Designing a nanobody against a Bacillales carrier domain-containing protein

The target, a carrier domain-containing protein from Bacillales: MEKLNNRAGQTILRQVIGVISEQLSQSVVLPEDNFIEIGGDSLAAMKIKTELEAQLSTIVSIESIMLAETIGEFANDLEERVQP

The starting nanobody, numbered sequentially rather than by an antibody scheme: EVQLVESGGGVVQPGGSLRLSCAASGFTFSEYFMYWYRQAAGIERELIASIPSPRYTSYVDSVKGRFTISRDNSENTMYLQMNSLRAEDTGLYYCAADRVGRRPNYREPVIDYWGQGTLVTVSS

Backbone model:
């Protein structure tokens, strides 16, 4: 197993993309994608919030998922909360 | 057939620069997170930089400010510009590809494809 630096390995971004991909049944989700534009809605956001909170032990708001310009920006904001 | 081919390695003096390239084929390049790893003798291969997409990059602290990762999705190529090289940067440099998506465990990268590596030697 390769040694992983959380920041360099993009661990939070990978977790976010994995959960979004699963909930929306999208095989390709990129950091530049907008959640709403790739089929996200408030029900999906609630499920994604619940899963991410379980994985990361931090609070995730539905608004932060729905209103972020890109999935990458949402993940960056989330990373700052997890790794102050 | 998937291929990742690194090039651009060589011998440089401390303070010098090198630019590495990773030419990819056999998969949809834009859908993959791309990474540079390096391996010094007797040490485990270590991640040094990542580029999930052209505008999203990350680095380990030891190379931040000196190395710049980039990718050109239209050319299926990733690059590593290495400036202000130090003796501790000596090693075999690998590109790696990871198709992130509907995987159960995302705590660690799961590399789908590795290159063969290109050697960088920083020596006086």
């Amino acid at each position: 197993m390769e040694k992983l630096n959380n920041r360099a390995g993009q661990t939070i971004l990978r977790q976010v993309i994995g959960v979004i991909s699963e909930q929306l049944s999208q095989s390709v989700v990129l950091p530049e994608d907008n959640f709403i534009e790739i089929g996200g809605d408030s029900l999906a956001a609630m499920k994604i919030k619940t899963e991410l909170e379980a994985q990361l032990s931090t609070i995730v708001s539905i608004e932060s998922i729905m209103l972020a310009e890109t999935i990458g920006e949402f993940a960056n904001d989330l990373e700052e909360r997890v790794q102050p | 057939e998937v291929q990742l081919v690194e090039s651009g390695g060589g011998v440089v003096q401390p303070g010098g620069s090198l630019r590495l390239s990773c030419a990819a084929s056999g998969f949809t390049f834009s859908e993959y997170f791309m990474y540079w790893y390096r391996q010094a003798a007797g040490i485990e291969r270590e991640l040094i930089a990542s580029i999930p997409s052209p505008r999203y990059t990350s680095y380990v602290d030891s190379v931040k400010g000196r190395f710049t990762i980039s990718r050109d999705n239209s050319e299926n190529t990733m690059y590593l510009q290495m400036n202000s090289l130090r003796a501790e940067d000596t090693g075999l440099y690998y590109c790696a590809a990871d198709r992130v998506g509907r995987r159960p465990n995302y705590r660690e990268p799961v590399i789908d494809y590795w290159g063969q590596g290109t050697l960088v030697t920083v020596s006086s």

All structures and binding outcomes here are computed predictions, not measurements.

What happens with glycine in place of Val100, tyrosine in place of Arg107 and proline in place of Glu108, all in the binder's CDR3 loop?

Prediction: This design is expected to bind much worse than the starting nanobody, which remains the template for further mutations. Val100 rested against target Arg14 and Ile17, Glu108's backbone hydrogen-bonded to that arginine, and Arg107 only grazed the target. No reliable complex emerges, so lost valine packing is just one possible cause.

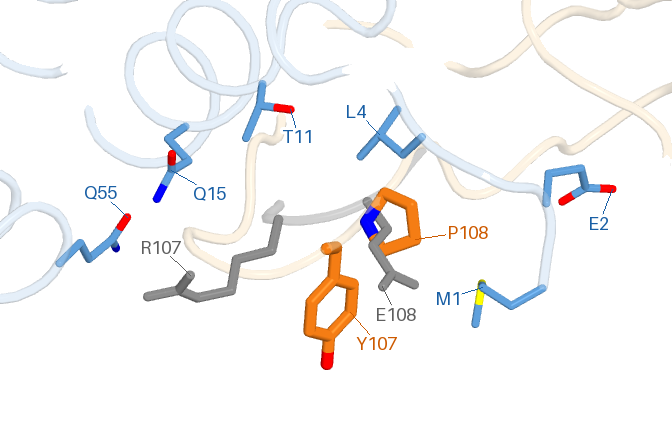
Tyrosine in place of Arg107 and proline in place of Glu108, overlaid on the template's pose, with old side chains gray, new ones orange and target residues, including Leu4, Thr11 and Gln55, blue. Each close-up shows one of several predicted models, with close polar atoms joined by dashes; the text counts only contacts that most of the models share.

What about glutamate in place of Tyr35 in CDR1, with tryptophan in place of Val100 and phenylalanine in place of Glu108?

Prediction: Binding is predicted to be much worse, with no dependable pose. All three original residues contacted target Arg14, Tyr35 through a hydrogen bond, so the mutations may disturb that arginine's surroundings.

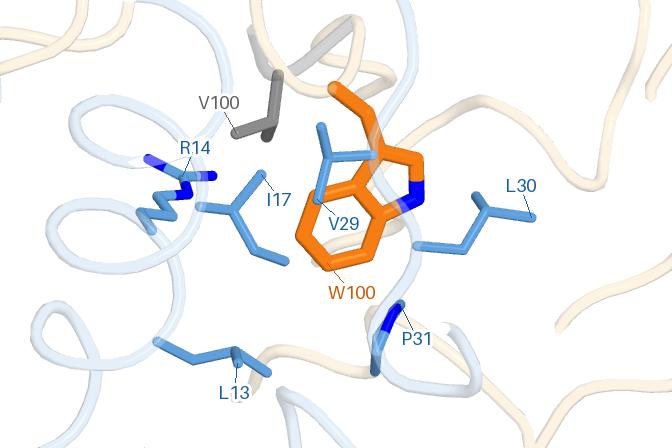
Tryptophan in place of Val100, near target Arg14 and Ile17.

Does glutamine in place of Asn105, in CDR3, matter?

Prediction: The design is predicted to bind much worse. Asn105 had no consistent target contact and the new complex is uncertain, so contacts offer no explanation.

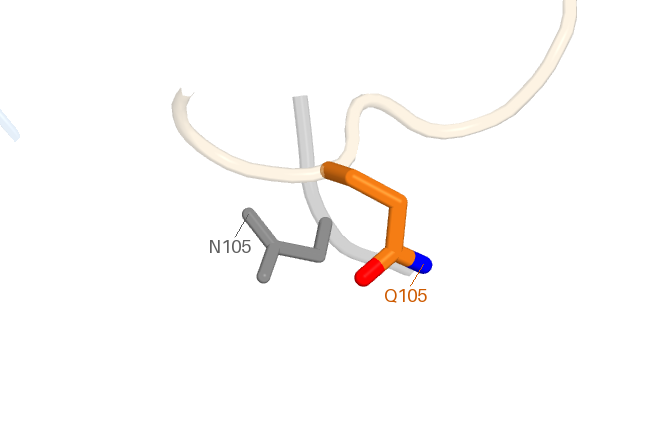
Glutamine in place of Asn105, with no target residue near enough to draw.

How does the binder fare with tyrosine in place of Ser30, glutamate in place of Ser53 and lysine in place of Gly101, one in each CDR?

Prediction: Much worse binding is expected, without a settled pose. Ser30 and Gly101 hardly met the target, but Ser53 lay against target Pro31 and hydrogen-bonded to Glu32, which might repel an incoming glutamate.

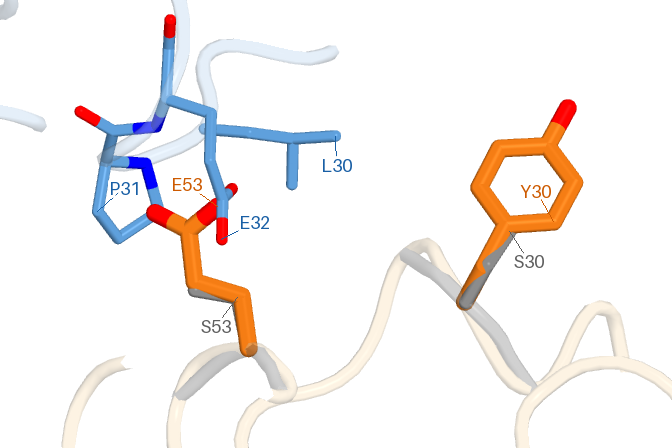
Glutamate in place of Ser53 and tyrosine in place of Ser30, overlaid on the template's pose near target Leu30, Pro31 and Glu32.

What follows from glutamate in place of Ser58 in CDR2, with proline in place of Arg102 and glutamine in place of Asn105 in CDR3?

Prediction: This design is predicted to bind better and becomes the template. Ser58 hydrogen-bonded to the backbone of target Arg7 and Ala8; Glu58 instead pairs its negative charge with Arg7. Pro102 rests on target Ser21 and Glu22, where Arg102 had no lasting contact. Gln105, unfavorable alone, only brushes the target, suggesting that the gain depends on one or both of its companions.

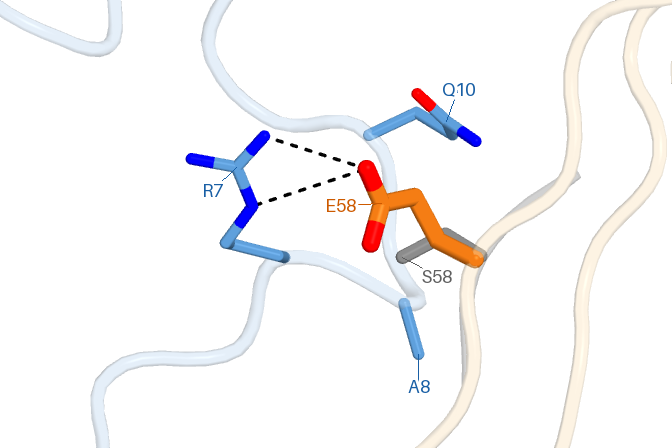
Glutamate in place of Ser58, near target Arg7, Ala8 and Gln10.

What of asparagine in place of Ser50 and aspartate in place of Ser53 in CDR2, plus isoleucine in place of Gly101?

Prediction: It is predicted to bind much worse and cannot be placed reliably. Ser50 hydrogen-bonded to target Gln10 and the Ala8 backbone, where a larger residue may not fit. Asp53 could again set an acid against target Glu32.

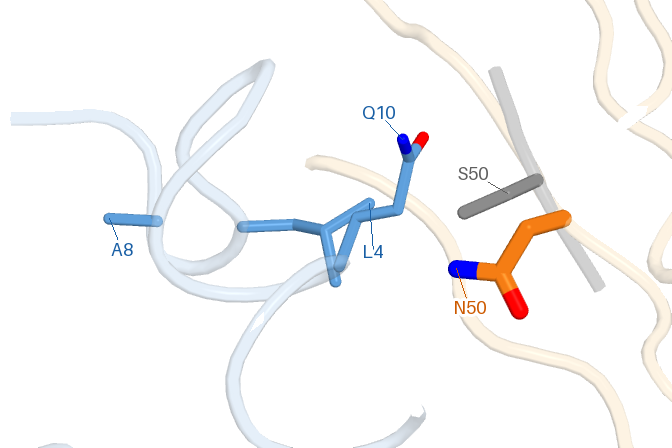
Asparagine in place of Ser50, near target Leu4, Ala8 and Gln10.

How about methionine in place of Tyr56 in CDR2, with alanine in place of Arg103 and glutamine in place of Tyr106 in CDR3?

Prediction: Much better binding is predicted, and all three mutations enter the template. Met56 keeps tyrosine's contacts with target Pro31 and Gly72, gives up Glu32 and a hydrogen bond to Thr70, and reaches Leu13; a flexible, nonpolar chain plausibly suits this patch. Ala103 forms a backbone hydrogen bond with target Gly18, which Arg103 merely skimmed, while position 106 stays peripheral. Binder Pro102 also reaches target Ser27, although binder Ser53 loses its hydrogen bond. No single mutation can take the credit.

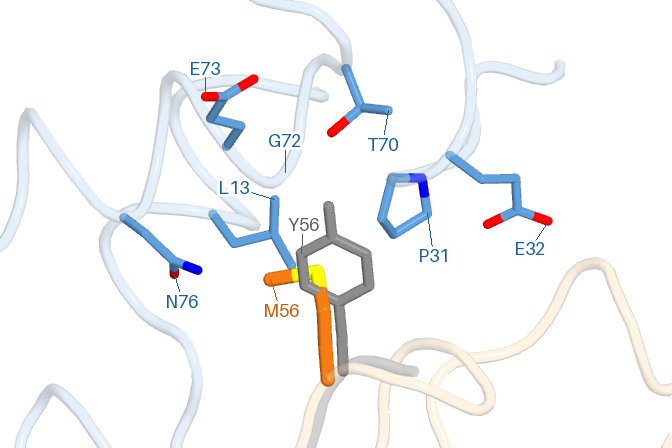
Methionine in place of Tyr56, near target Leu13, Pro31 and Gly72.

What does histidine in place of Arg99 do in CDR3?

Prediction: The binder is expected to bind much worse. Arg99 hydrogen-bonded to the backbone of target Ser27. The shorter histidine may not reach, though there is no trustworthy pose to check.

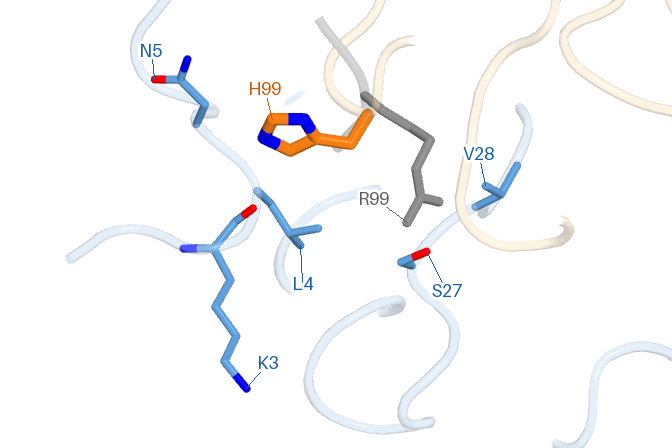
Histidine in place of Arg99, with target residues including Ser27 and Val28.

And serine in place of Glu58, asparagine in place of Gln105 and proline in place of Arg107?

Prediction: This combination is predicted to bind worse. Ser58 regains its hydrogen bonds to the target backbone but lacks glutamate's packing against Arg7, and Asn105 scarcely makes contact. Pro107 meets target Gln15, but Arg107's backbone hydrogen bond to target Thr11 disappears, perhaps because proline has no amide hydrogen.

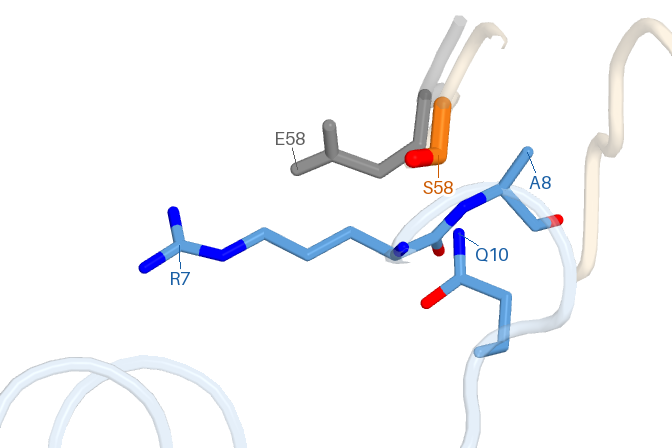
Serine in place of Glu58, near target Arg7, Ala8 and Gln10.

Where do tyrosine in place of Met56, phenylalanine in place of Arg99 and aspartate in place of Gln105 lead?

Prediction: Modeled binding is much worse. Tyr56 keeps methionine's partners and Asp105 finds none, but Phe99 has no polar group to bond with target Ser27. The binder shifts, and its Phe33 loses target Gln10, Leu13 and Pro31. New polar contacts, including a salt bridge from binder Arg107 to target Glu51, apparently fail to compensate.

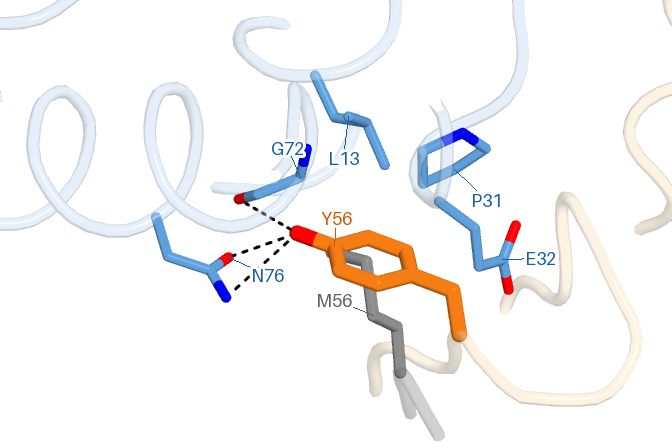
Tyrosine in place of Met56, near target Leu13, Pro31 and Gly72.

What if a charge is reversed, with arginine in place of Glu108?

Prediction: The design is predicted to bind much worse, and its pose is unresolved. In this template Glu108 only grazes target Leu4 and Arg14, but a positive charge there might repel Arg14.

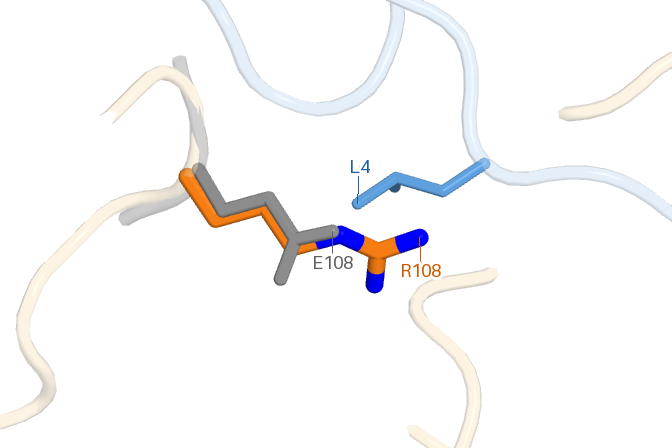
Arginine in place of Glu108, overlaid on the template's pose near target Leu4.

What comes of glutamine in place of Glu31 in CDR1, with tyrosine in place of Arg99 and leucine in place of Pro109 in CDR3?

Prediction: Expected binding is about the same, so the template stands. Gln31 keeps target Val28 and adds Leu30, while position 109 trades target Gly9 for Arg14. Tyr99 preserves the hydrogen bond to target Ser27's backbone, suggesting that this bond matters more than arginine's charge.

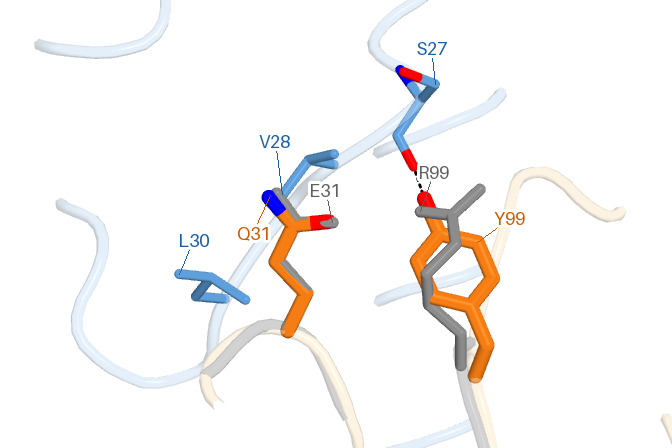
Glutamine in place of Glu31 and tyrosine in place of Arg99, near target Ser27, Val28 and Leu30.

How do methionine in place of Ser50, arginine in place of Gln105 and arginine in place of Glu108 fare together?

Prediction: The result is predicted to bind much worse, with no convincing complex. Methionine cannot reproduce serine's hydrogen bonds to target Ala8 and Gln10, while Gln105 had no stable contact to lose. Arg108, already unfavorable alone, could be explanation enough.

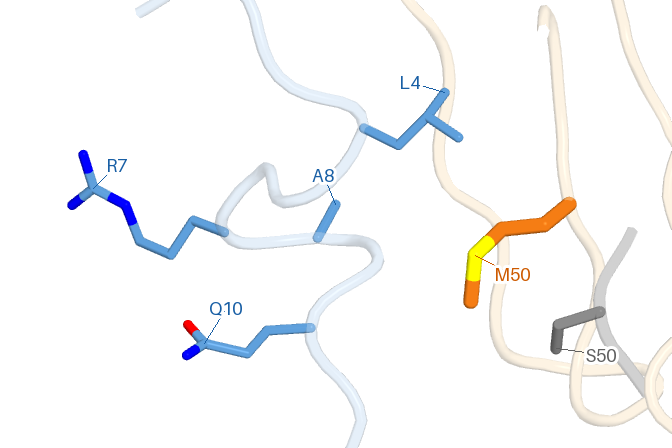
Methionine in place of Ser50, near target Ala8 and Gln10.

What is the effect of methionine in place of Val100?

Prediction: Predicted binding is much worse, and no clear pose forms. Valine sat against target Arg14 and Ile17. Together with the glycine and tryptophan designs, which carried other mutations too, this suggests a site suited to a compact, branched side chain.

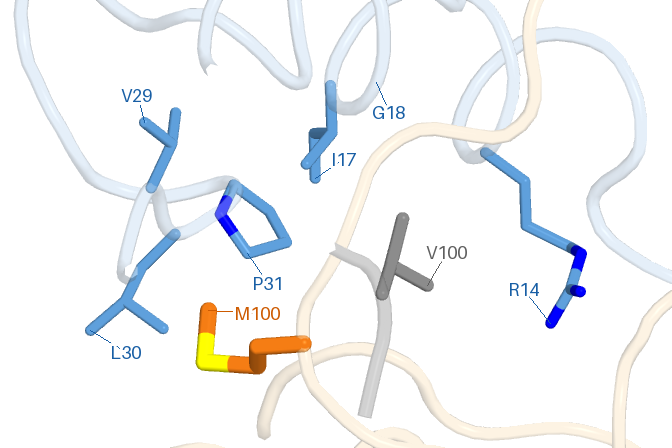
Methionine in place of Val100, overlaid on the template's pose near target Arg14 and Ile17.

Does glutamate in place of Asp98, in CDR3, change anything?

Prediction: The design is predicted to bind better and becomes the template. Glu98 retains the salt bridge to target Arg14 and now lies against it too, probably thanks to its extra methylene. Binder Gln106 gains a backbone hydrogen bond to that arginine and binder Arg107 meets target Asn6, although binder Glu58 nears the like-charged target Glu79.

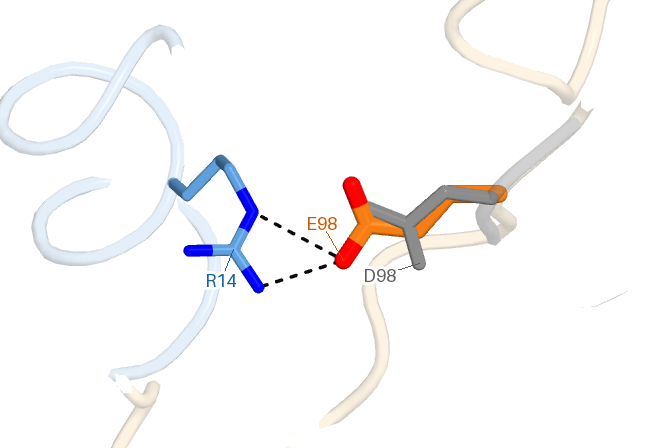
Glutamate in place of Asp98, beside target Arg14.

What about isoleucine in place of Glu31, asparagine in place of Gly101 and glutamine in place of Pro102?

Prediction: Worse binding is expected. Ile31 adds target Leu30 and Asn101 hydrogen-bonds to target Ser21, but Gln102 abandons proline's contacts with target Ser21, Glu22 and Ser27. Binder Glu98 and Val100 also stop packing against target Arg14, and these losses seem to outweigh the gains.

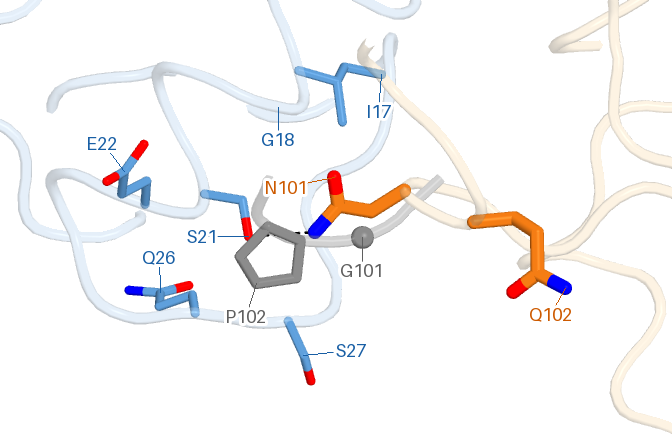
Asparagine in place of Gly101 and glutamine in place of Pro102, near target Ser21, Glu22 and Ser27.

The best design overall carries Met56, Glu58, Glu98, Pro102, Ala103, Gln105 and Gln106. It is predicted to bind much better than the starting nanobody, through a confidently modeled interface.

Its sequence: EVQLVESGGGVVQPGGSLRLSCAASGFTFSEYFMYWYRQAAGIERELIASIPSPRMTEYVDSVKGRFTISRDNSENTMYLQMNSLRAEDTGLYYCAAERVGPAPQQREPVIDYWGQGTLVTVSS

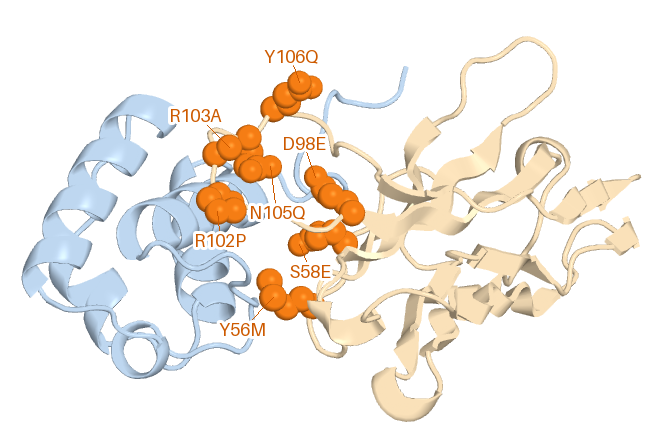
The final complex, with the target pale blue, the binder pale orange and side chains that differ from the start as orange spheres.

What, then, does this target want? The predictions favor surrounding its Arg14 with the binder's long, acidic Glu98, compact Val100 and aromatic Phe33, supported by hydrogen bonds from Gln105 and the CDR3 backbone. They favor a long hydrogen-bond donor at binder position 99 for target Ser27, and keeping small serines at 50 and 53. Flexible, nonpolar Met56 by target Leu13 and Pro31, acidic Glu58 by target Arg7, and Pro102 and Ala103 along the target helix are also favored, though each arrived with other mutations.

The predictions argue against histidine at binder position 99, methionine at 100 and arginine at 108. Less certainly, since those mutations came in groups, they disfavor larger residues at 50, acids at 53 and giving up the proline at 102.